The surface our binder covers is a patchwork of helices and loops, where prolines, leucines and a phenylalanine lie alongside threonines and positively charged side chains. It belongs to a site-specific integrase from Rhodobacterales, possibly just one domain of that protein. Every structure and outcome we discuss is a computational estimate, and none has been measured.

Here is the target: MPWIDVPEFYRTLEVPTTTNLALRMLILTAARSGPLRFMRYDQIEDDIWTIPAHQMKGRLGQTADFRVPLSGEAQRVVDLTKPFYRDGFLFPGLRKGVISDMTMGQHMRKAGLPYRPHGFKSSFRDWVADRTNAPREVAETSLGHVAGSQVERAYRRTDYLEQRRLIMNEWARYVTGEEESIHDDF

And here is our starting design, a minibinder of 63 residues: PPPWSPEEFLRVLAGQVIEFIEELADEDERRGPGSMSEEEIAQAVSEFLEPMRQLTENWLAAQ

A model of the two together, with the target as the first chain:
């Protein structure tokens, strides 16, 4: 989805159903749908969602937990999931387990959209590039994309968490229509 | 959690019911149309109604 269209789509997710809340969190975190579907309250500490390394299974070179900063809006979504609570999951399935791997995509298809849930990572990355001064490496690290040596990955992961926290809060303000991203032209 | 108004709560329940019906229809299509027995459908309905009861109780407790 073009990033300019994301705020309008986000507004259609206002009713706090489990599917709408899952889509809101997917947009706000730019996470992958797999880890998001299995998101648990015990993976959240303050404003940090930690995805265990074993849930990153099937990605070559993923050997560490992945920390995801939760914006103020994302933390509000966490609170809105609490009435649905079942077995420690934020997004329980309608009967048991978690929402299916098809649920969010089918919602978007039934809304008449040609886009897929996976495309929100590109929406976030393109918005960072077009509307912010954040380095590309901050955006790529926010998506769980790590390049270079294991030493560089460990160092970069530590250094970027605060920058990622800031950019995720700016993204949430843009997505909700509270503020436009500030772009410094030099 | 912030309380929903009674109207907002009913919109949430209706949304969950619609999604459940669509999920059953999609599952039946994937398995082959008409492959779900009446017993399977009844079991799925029973499994869905328990979370909806819990959602209602949680909402009432938050008022």
């Amino acid at each position: 989805m073009p990033w300019i269209d994301v705020p309008e789509f986000y507004r259609t997710l206002e009713v706090p159903t489990t599917t709408n809340l899952a889509l809101r969190m997917l947009i706000l975190t730019a996470a992958r749908s797999g880890p998001l579907r299995f998101m648990r309250y015990d993976q959240i500490e303050d404003d940090i969602w930690t995805i265990p390394a074993h849930q990153m299974k099937g990605r070559l070179g993923q050997t560490a937990d992945f920390r995801v900063p939760l914006s103020g809006e994302a933390q509000r979504v966490v609170d809105l999931t609490k009435p649905f609570y079942r077995d420690g999951f934020l997004f329980p399935g309608l009967r048991k387990g978690v929402i299916s791997d098809m649920t969010m995509g089918q919602h978007m298809r039934k809304a008449g959209l040609p886009y897929r849930p996976h495309g929100f990572k590109s929406s976030f990355r393109d918005w960072v590039a077009d509307r912010t001064n954040a380095p590309r490496e901050v955006a790529e690290t926010s998506l769980g994309h790590v390049a270079g040596s294991q030493v560089e990955r460990a160092y970069r992961r530590t250094d970027y968490l605060e920058q990622r926290r800031l950019i995720m809060n700016e993204w949430a303000r843009y997505v909700t229509g509270e503020e436009e991203s500030i772009h410094d032209d030099f | 959690p912030p309380p929903w108004s009674p109207e907002e709560f009913l919109r949430v329940l209706a949304g969950q019911v619609i999604e459940f019906i669509e999920e059953l229809a999609d599952e039946d299509e994937r398995r082959g149309p008409g492959s779900m027995s009446e017993e399977e459908i009844a079991q799925a309905v029973s499994e869905f109604l328990e979370p909806m009861r819990q959602l209602t109780e949680n909402w009432l407790a938050a008022q």

The binder docks through two helices and an N-terminal loop. Its W4, V12 and L55 gather around a nonpolar patch formed by the target's P16, P83 and F84. Its F20, A44, E47 and F48 meet the target loop carrying L94 and R95, while its E22 and D26 pair with the target's K110. A script chooses the substitutions, and each trial is built on and compared with the best design so far, which we call the incumbent.

We begin with V12I and L55F together, and predicted affinity decreases sharply. In the incumbent, V12 on the first helix rests against the target's P16 and F84, and L55 on the second lies against P83 and F84. Both replacements are larger, so crowding around F84 is plausible. But the variant cannot be placed on the target with confidence, and we cannot say which change is responsible.

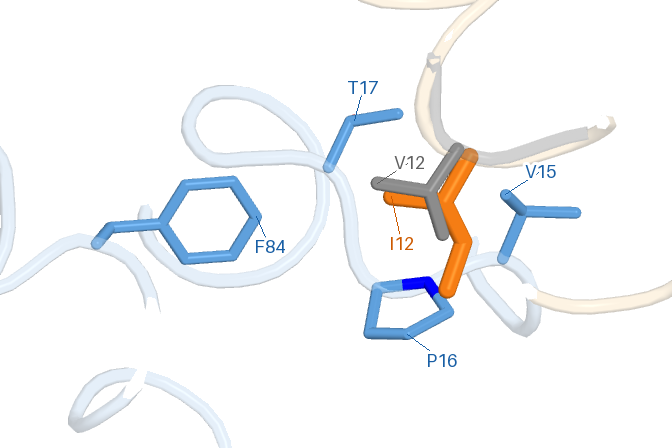
V12I laid onto the earlier design's pose near the target's V15, P16, T17 and F84, with the old side chain gray, the new one orange and target residues blue. Dashes in these pictures mark polar contacts in a single prediction; the description keeps to bonds found in a majority of the models.

The second trial combines F20I and D26N on the first helix, and gives a much poorer predicted binder. F20 normally leans on the target's R95, and D26 forms a salt bridge with K110. Isoleucine trades a flat ring for a branched side chain less comfortable in a helix, and asparagine removes the negative charge. Either could matter, and no reliable pose emerges to help us choose.

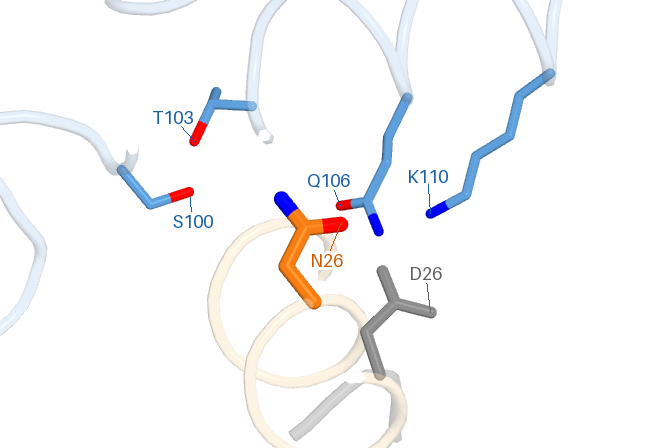
D26N with the target's S100, T103, Q106 and K110.

Now P51N, in the second helix, and predicted affinity increases substantially. The proline only grazes the target's R86, L94 and R95. Asparagine hydrogen-bonds to R86 and to the backbone of L94 and R95, and elsewhere the binder's W4 gains contact with L80. A small amide can both donate and accept hydrogen bonds, which suits an exposed loop backbone. Removing a proline may also relax the helix. We carry P51N forward in a new incumbent.

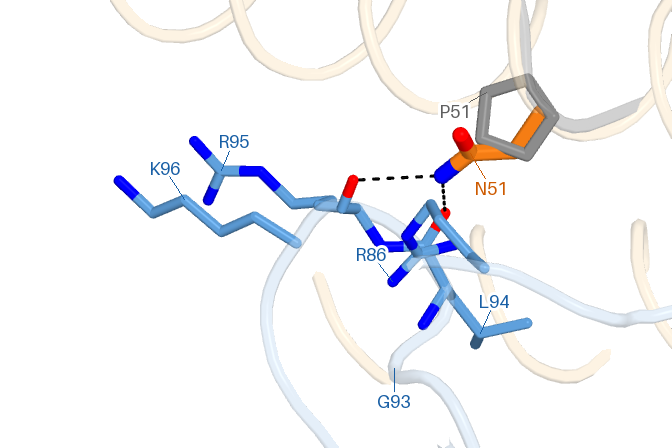
P51N beside the target's R86, G93, L94, R95 and K96.

Trial four pairs P3Q with E47R, and is predicted to be strongly deleterious. P3, in the binder's opening loop, sits against the target's P83, while E47 on the second helix lies along R95 and forms a salt bridge with it. Arginine would bring one positive charge up to another, making repulsion a natural suspect. Still, the variant has no trustworthy pose, and P3Q may contribute.

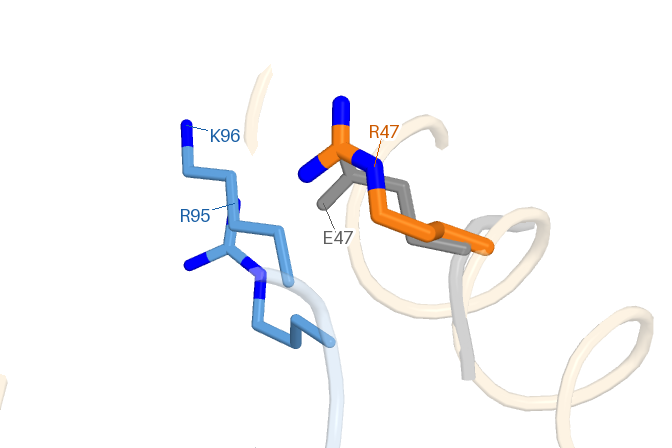
E47R laid onto the earlier design's pose, with the target's R95 and K96.

With F48I, on the second helix, predicted affinity decreases steeply. Both side chains touch the target's L94, so the visible changes lie elsewhere. The binder's Q16 loses its contact with T17 and its hydrogen bonds to T18, while its E8 comes to rest on P16. Perhaps the large ring helps set how the helices sit together on the target, though the contacts at position 48 do not themselves explain the result.

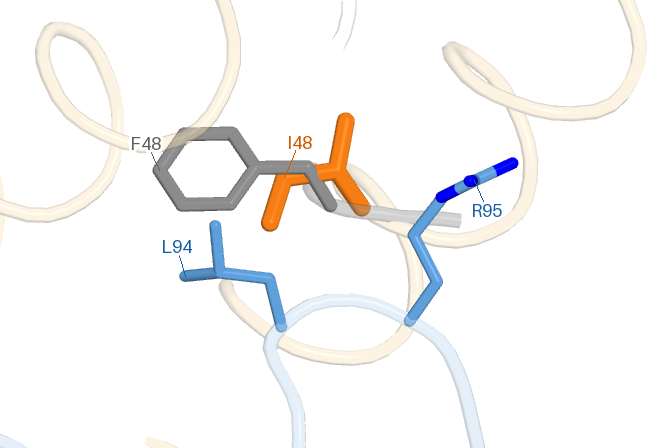
F48I next to the target's L94 and R95.

Next comes W4K, and it makes a far poorer predicted binder. From the opening loop, the tryptophan spreads across the target's P16, L80, P83 and F84. With lysine there, no dependable pose is found. A broad aromatic face suits that nonpolar patch, and a slender, charged side chain probably cannot cover it.

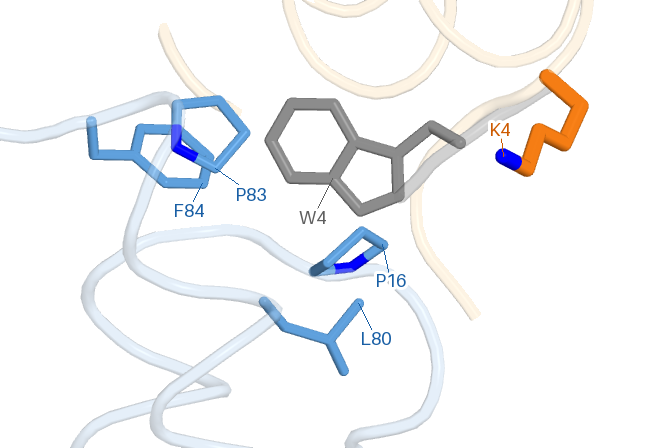
W4K with the target's P16, L80, P83 and F84.

Trial seven, Q16E, is predicted to be deleterious. In this incumbent, the glutamine on the first helix touches the target's T17, F84 and L94, and hydrogen-bonds to both the backbone and the side chain of T18. Glutamate keeps T17, F84 and the backbone bond, but loses L94 and the bond to the threonine side chain. Although similar in shape, it cannot donate a hydrogen bond, and its charge may be unwelcome beside nonpolar neighbours.

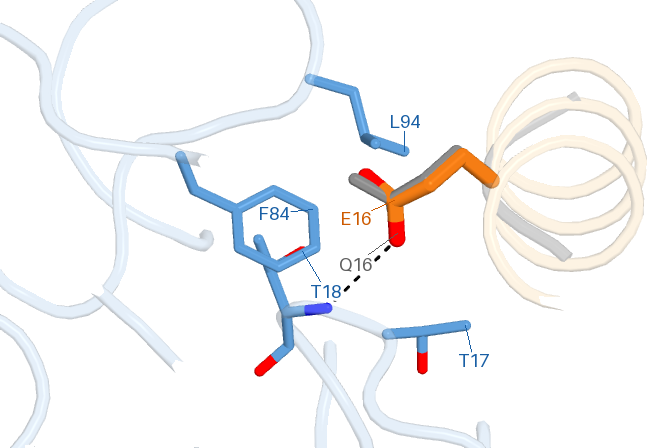
Q16E among the target's T17, T18, F84 and L94.

When we try N51A, predicted affinity decreases. The hydrogen bonds to the target's R86 and to the backbone of L94 and R95 disappear, and alanine merely brushes those residues. This suggests that the amide contributes something in this design, beyond the absence of proline.

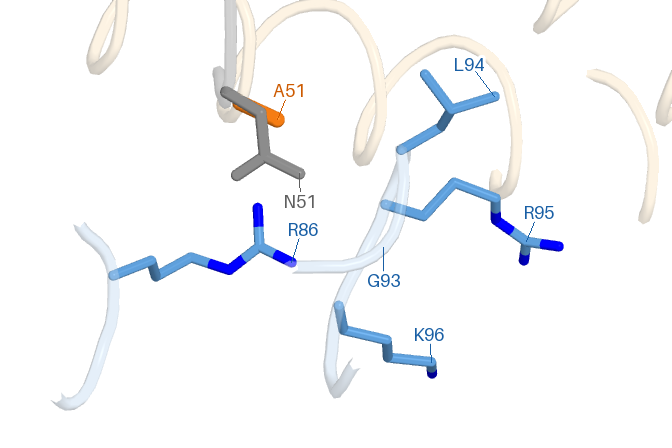
N51A with the target's R86, G93, L94, R95 and K96.

Trial nine combines N51A with E47D, and yields a poorer predicted binder than the incumbent. Position 51 again loses its hydrogen bonds. The shorter aspartate still touches the target's R95 but makes no salt bridge, and the binder's E23 pairs with that arginine instead. Since N51A alone gives a similar outcome, we cannot assign a cost to E47D; the replacement salt bridge may compensate. The incumbent still carries only P51N.

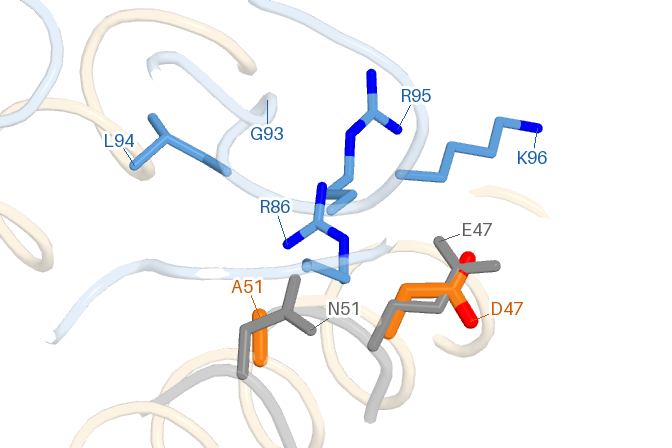
N51A and E47D near the target's R86, G93, L94, R95 and K96.

Now P3V and E8V together, a pair predicted to be beneficial. Position 3 gives up its contact with the target's P83. Position 8, on the first helix, goes from a glutamate with no lasting target contact to a valine nestled against P16. Extra nonpolar coverage is an appealing explanation, but neither substitution is tested alone. Notice also that the binder's Q16 loses T17 and its bond to the T18 backbone, so those contacts appear dispensable here. Both valines join N51 in the new incumbent.

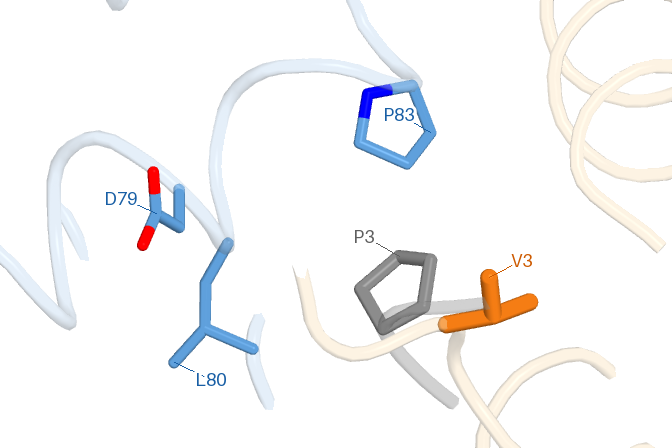
P3V near the target's D79, L80 and P83.

F20L leaves predicted affinity essentially unchanged. Leucine lies against the target's R95 just as phenylalanine does, so an aromatic ring seems unnecessary here. That does not settle the earlier F20I, which has a different shape and came with D26N. The incumbent keeps F20.

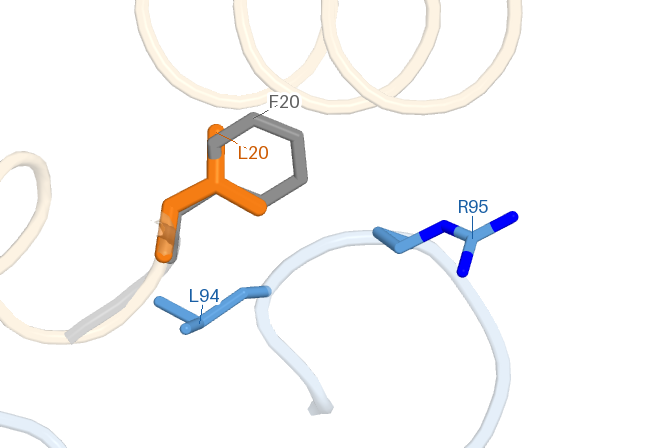
F20L beside the target's L94 and R95.

S46A, on the second helix, is predicted to be neutral. Neither serine nor alanine makes a persistent contact with the target, which fits an exchange of small side chains outside the interface. We stay with serine.

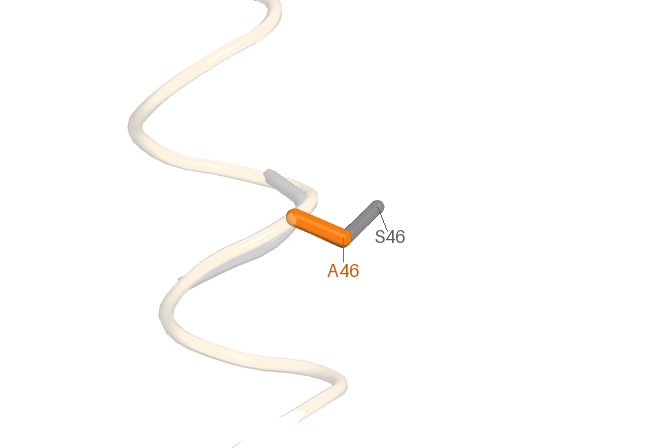
S46A, with no target residue close enough to be drawn.

In trial thirteen, W4E, predicted affinity decreases dramatically. Where tryptophan covers the target's P16, L80, P83 and F84, glutamate reaches only P16. The binder's Q16 also slips off F84, and its N58 no longer nestles against P83. A negative charge thus serves no better than a positive one, and losing the ring seems to loosen the neighbouring contacts too.

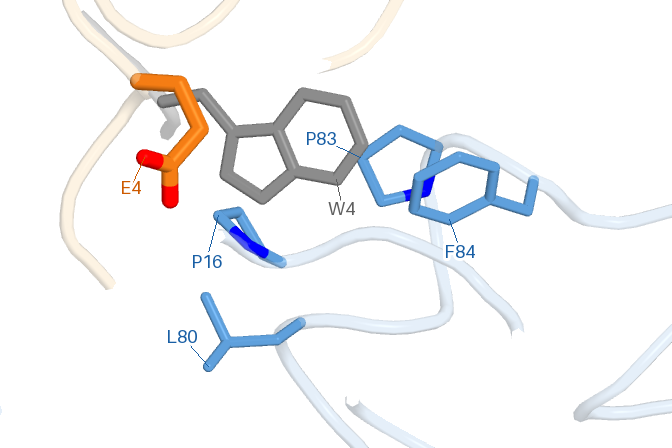
W4E with the target's P16, L80, P83 and F84.

E19A with L55I makes little difference to predicted affinity. On the first helix, E19 loses its hydrogen bond to the target's T19, and the alanine just skims L94. I55 keeps F84 but lets go of P83. Meanwhile the binder's Q16 regains its bond to the T18 backbone, and W4 loses L80. These changes may each be minor or may offset one another, and neither substitution is kept.

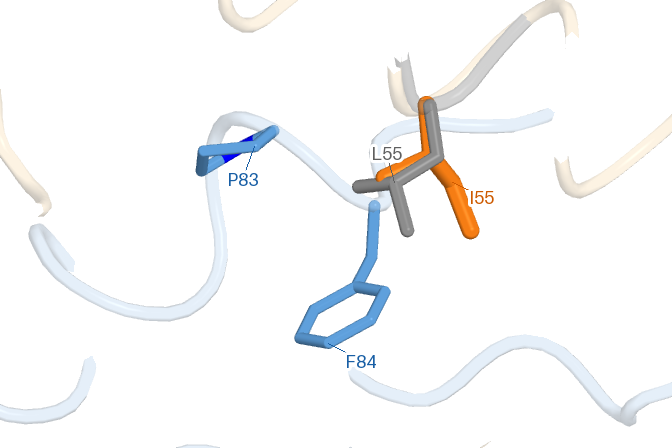
L55I beside the target's P83 and F84.

Trial fifteen returns to N51A, now in the design with both new valines, and it is predicted to be neutral. Alanine again gives up the hydrogen bonds to the target's R86, L94 and R95, along with the snug fit against R86. This time, though, the binder's E19 settles on L94 and its N58 hydrogen-bonds to the backbone of Y85, which may make up the difference. The asparagine's value apparently depends on context, and part of the original gain may come from removing proline. The incumbent retains N51.

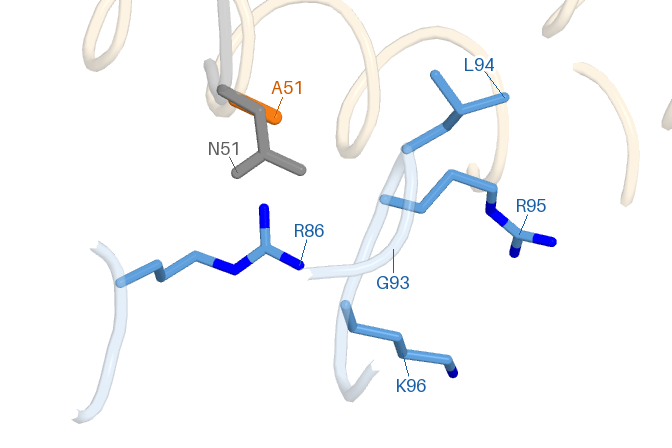
N51A in the design carrying V3 and V8, with the target's R86, G93, L94, R95 and K96.

With W4I and G15Y, we get a much poorer predicted binder. Of the tryptophan's partners, isoleucine holds only the target's P83. On the first helix, tyrosine lies against V15 and T17, where glycine scarcely reaches T17. The binder's F9 gains F84, but its Q16 loses F84, L55 loses P83, and N58 loses its bond to the P83 backbone. Given the other substitutions at position 4, the missing tryptophan is the likely cause, although we never see G15Y alone.

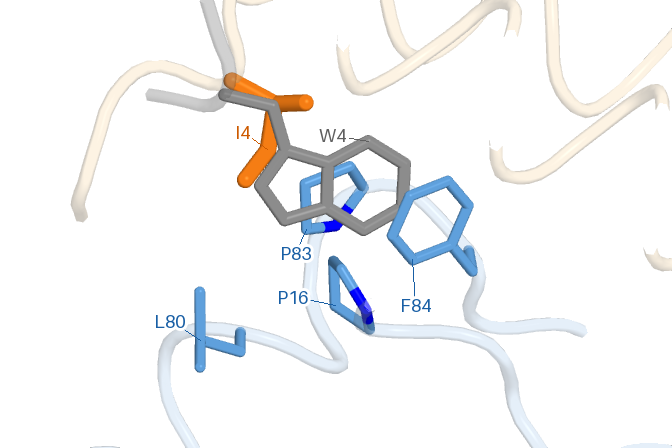
W4I with the target's P16, L80, P83 and F84.

Our best design overall is therefore the incumbent from trial ten, carrying P3V, E8V and P51N. It is a far better predicted binder than the start, and its interface is modelled with confidence.

Here is its sequence: PPVWSPEVFLRVLAGQVIEFIEELADEDERRGPGSMSEEEIAQAVSEFLENMRQLTENWLAAQ

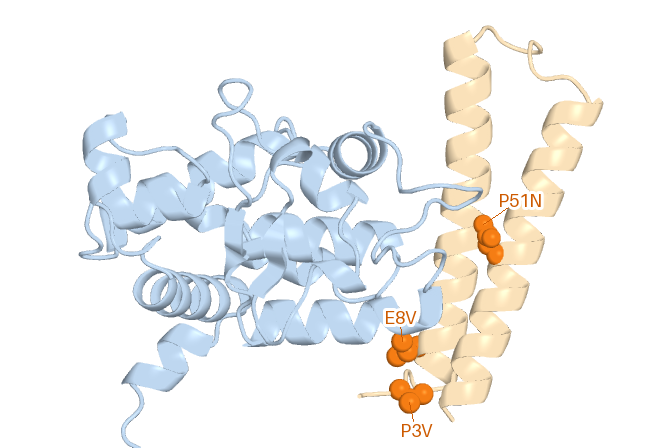
The whole final complex, with the target pale blue, the binder pale orange and the side chains that differ from the start as orange spheres.

So what does this target want? Above all, the predictions favor broad nonpolar coverage of its P16, L80, P83 and F84, with tryptophan at binder position 4 and modest aliphatic side chains around it at 8, 12 and 55. At the target's L94 and R95, they favor phenylalanine at binder position 48 and accept phenylalanine or leucine at 20. They prefer neutral glutamine to glutamate at 16. At 51 they favor asparagine, which can bond to R86 and the loop backbone, though alanine does as well in one setting.

Keeping acidic side chains at binder positions 47 and 26, facing the target's R95 and K110, looks prudent, although that evidence comes only from paired substitutions. With the same caution, the predictions discourage enlarging 12 and 55 together. Most clearly, they argue against a charged replacement for W4, isoleucine at 48 and proline at 51.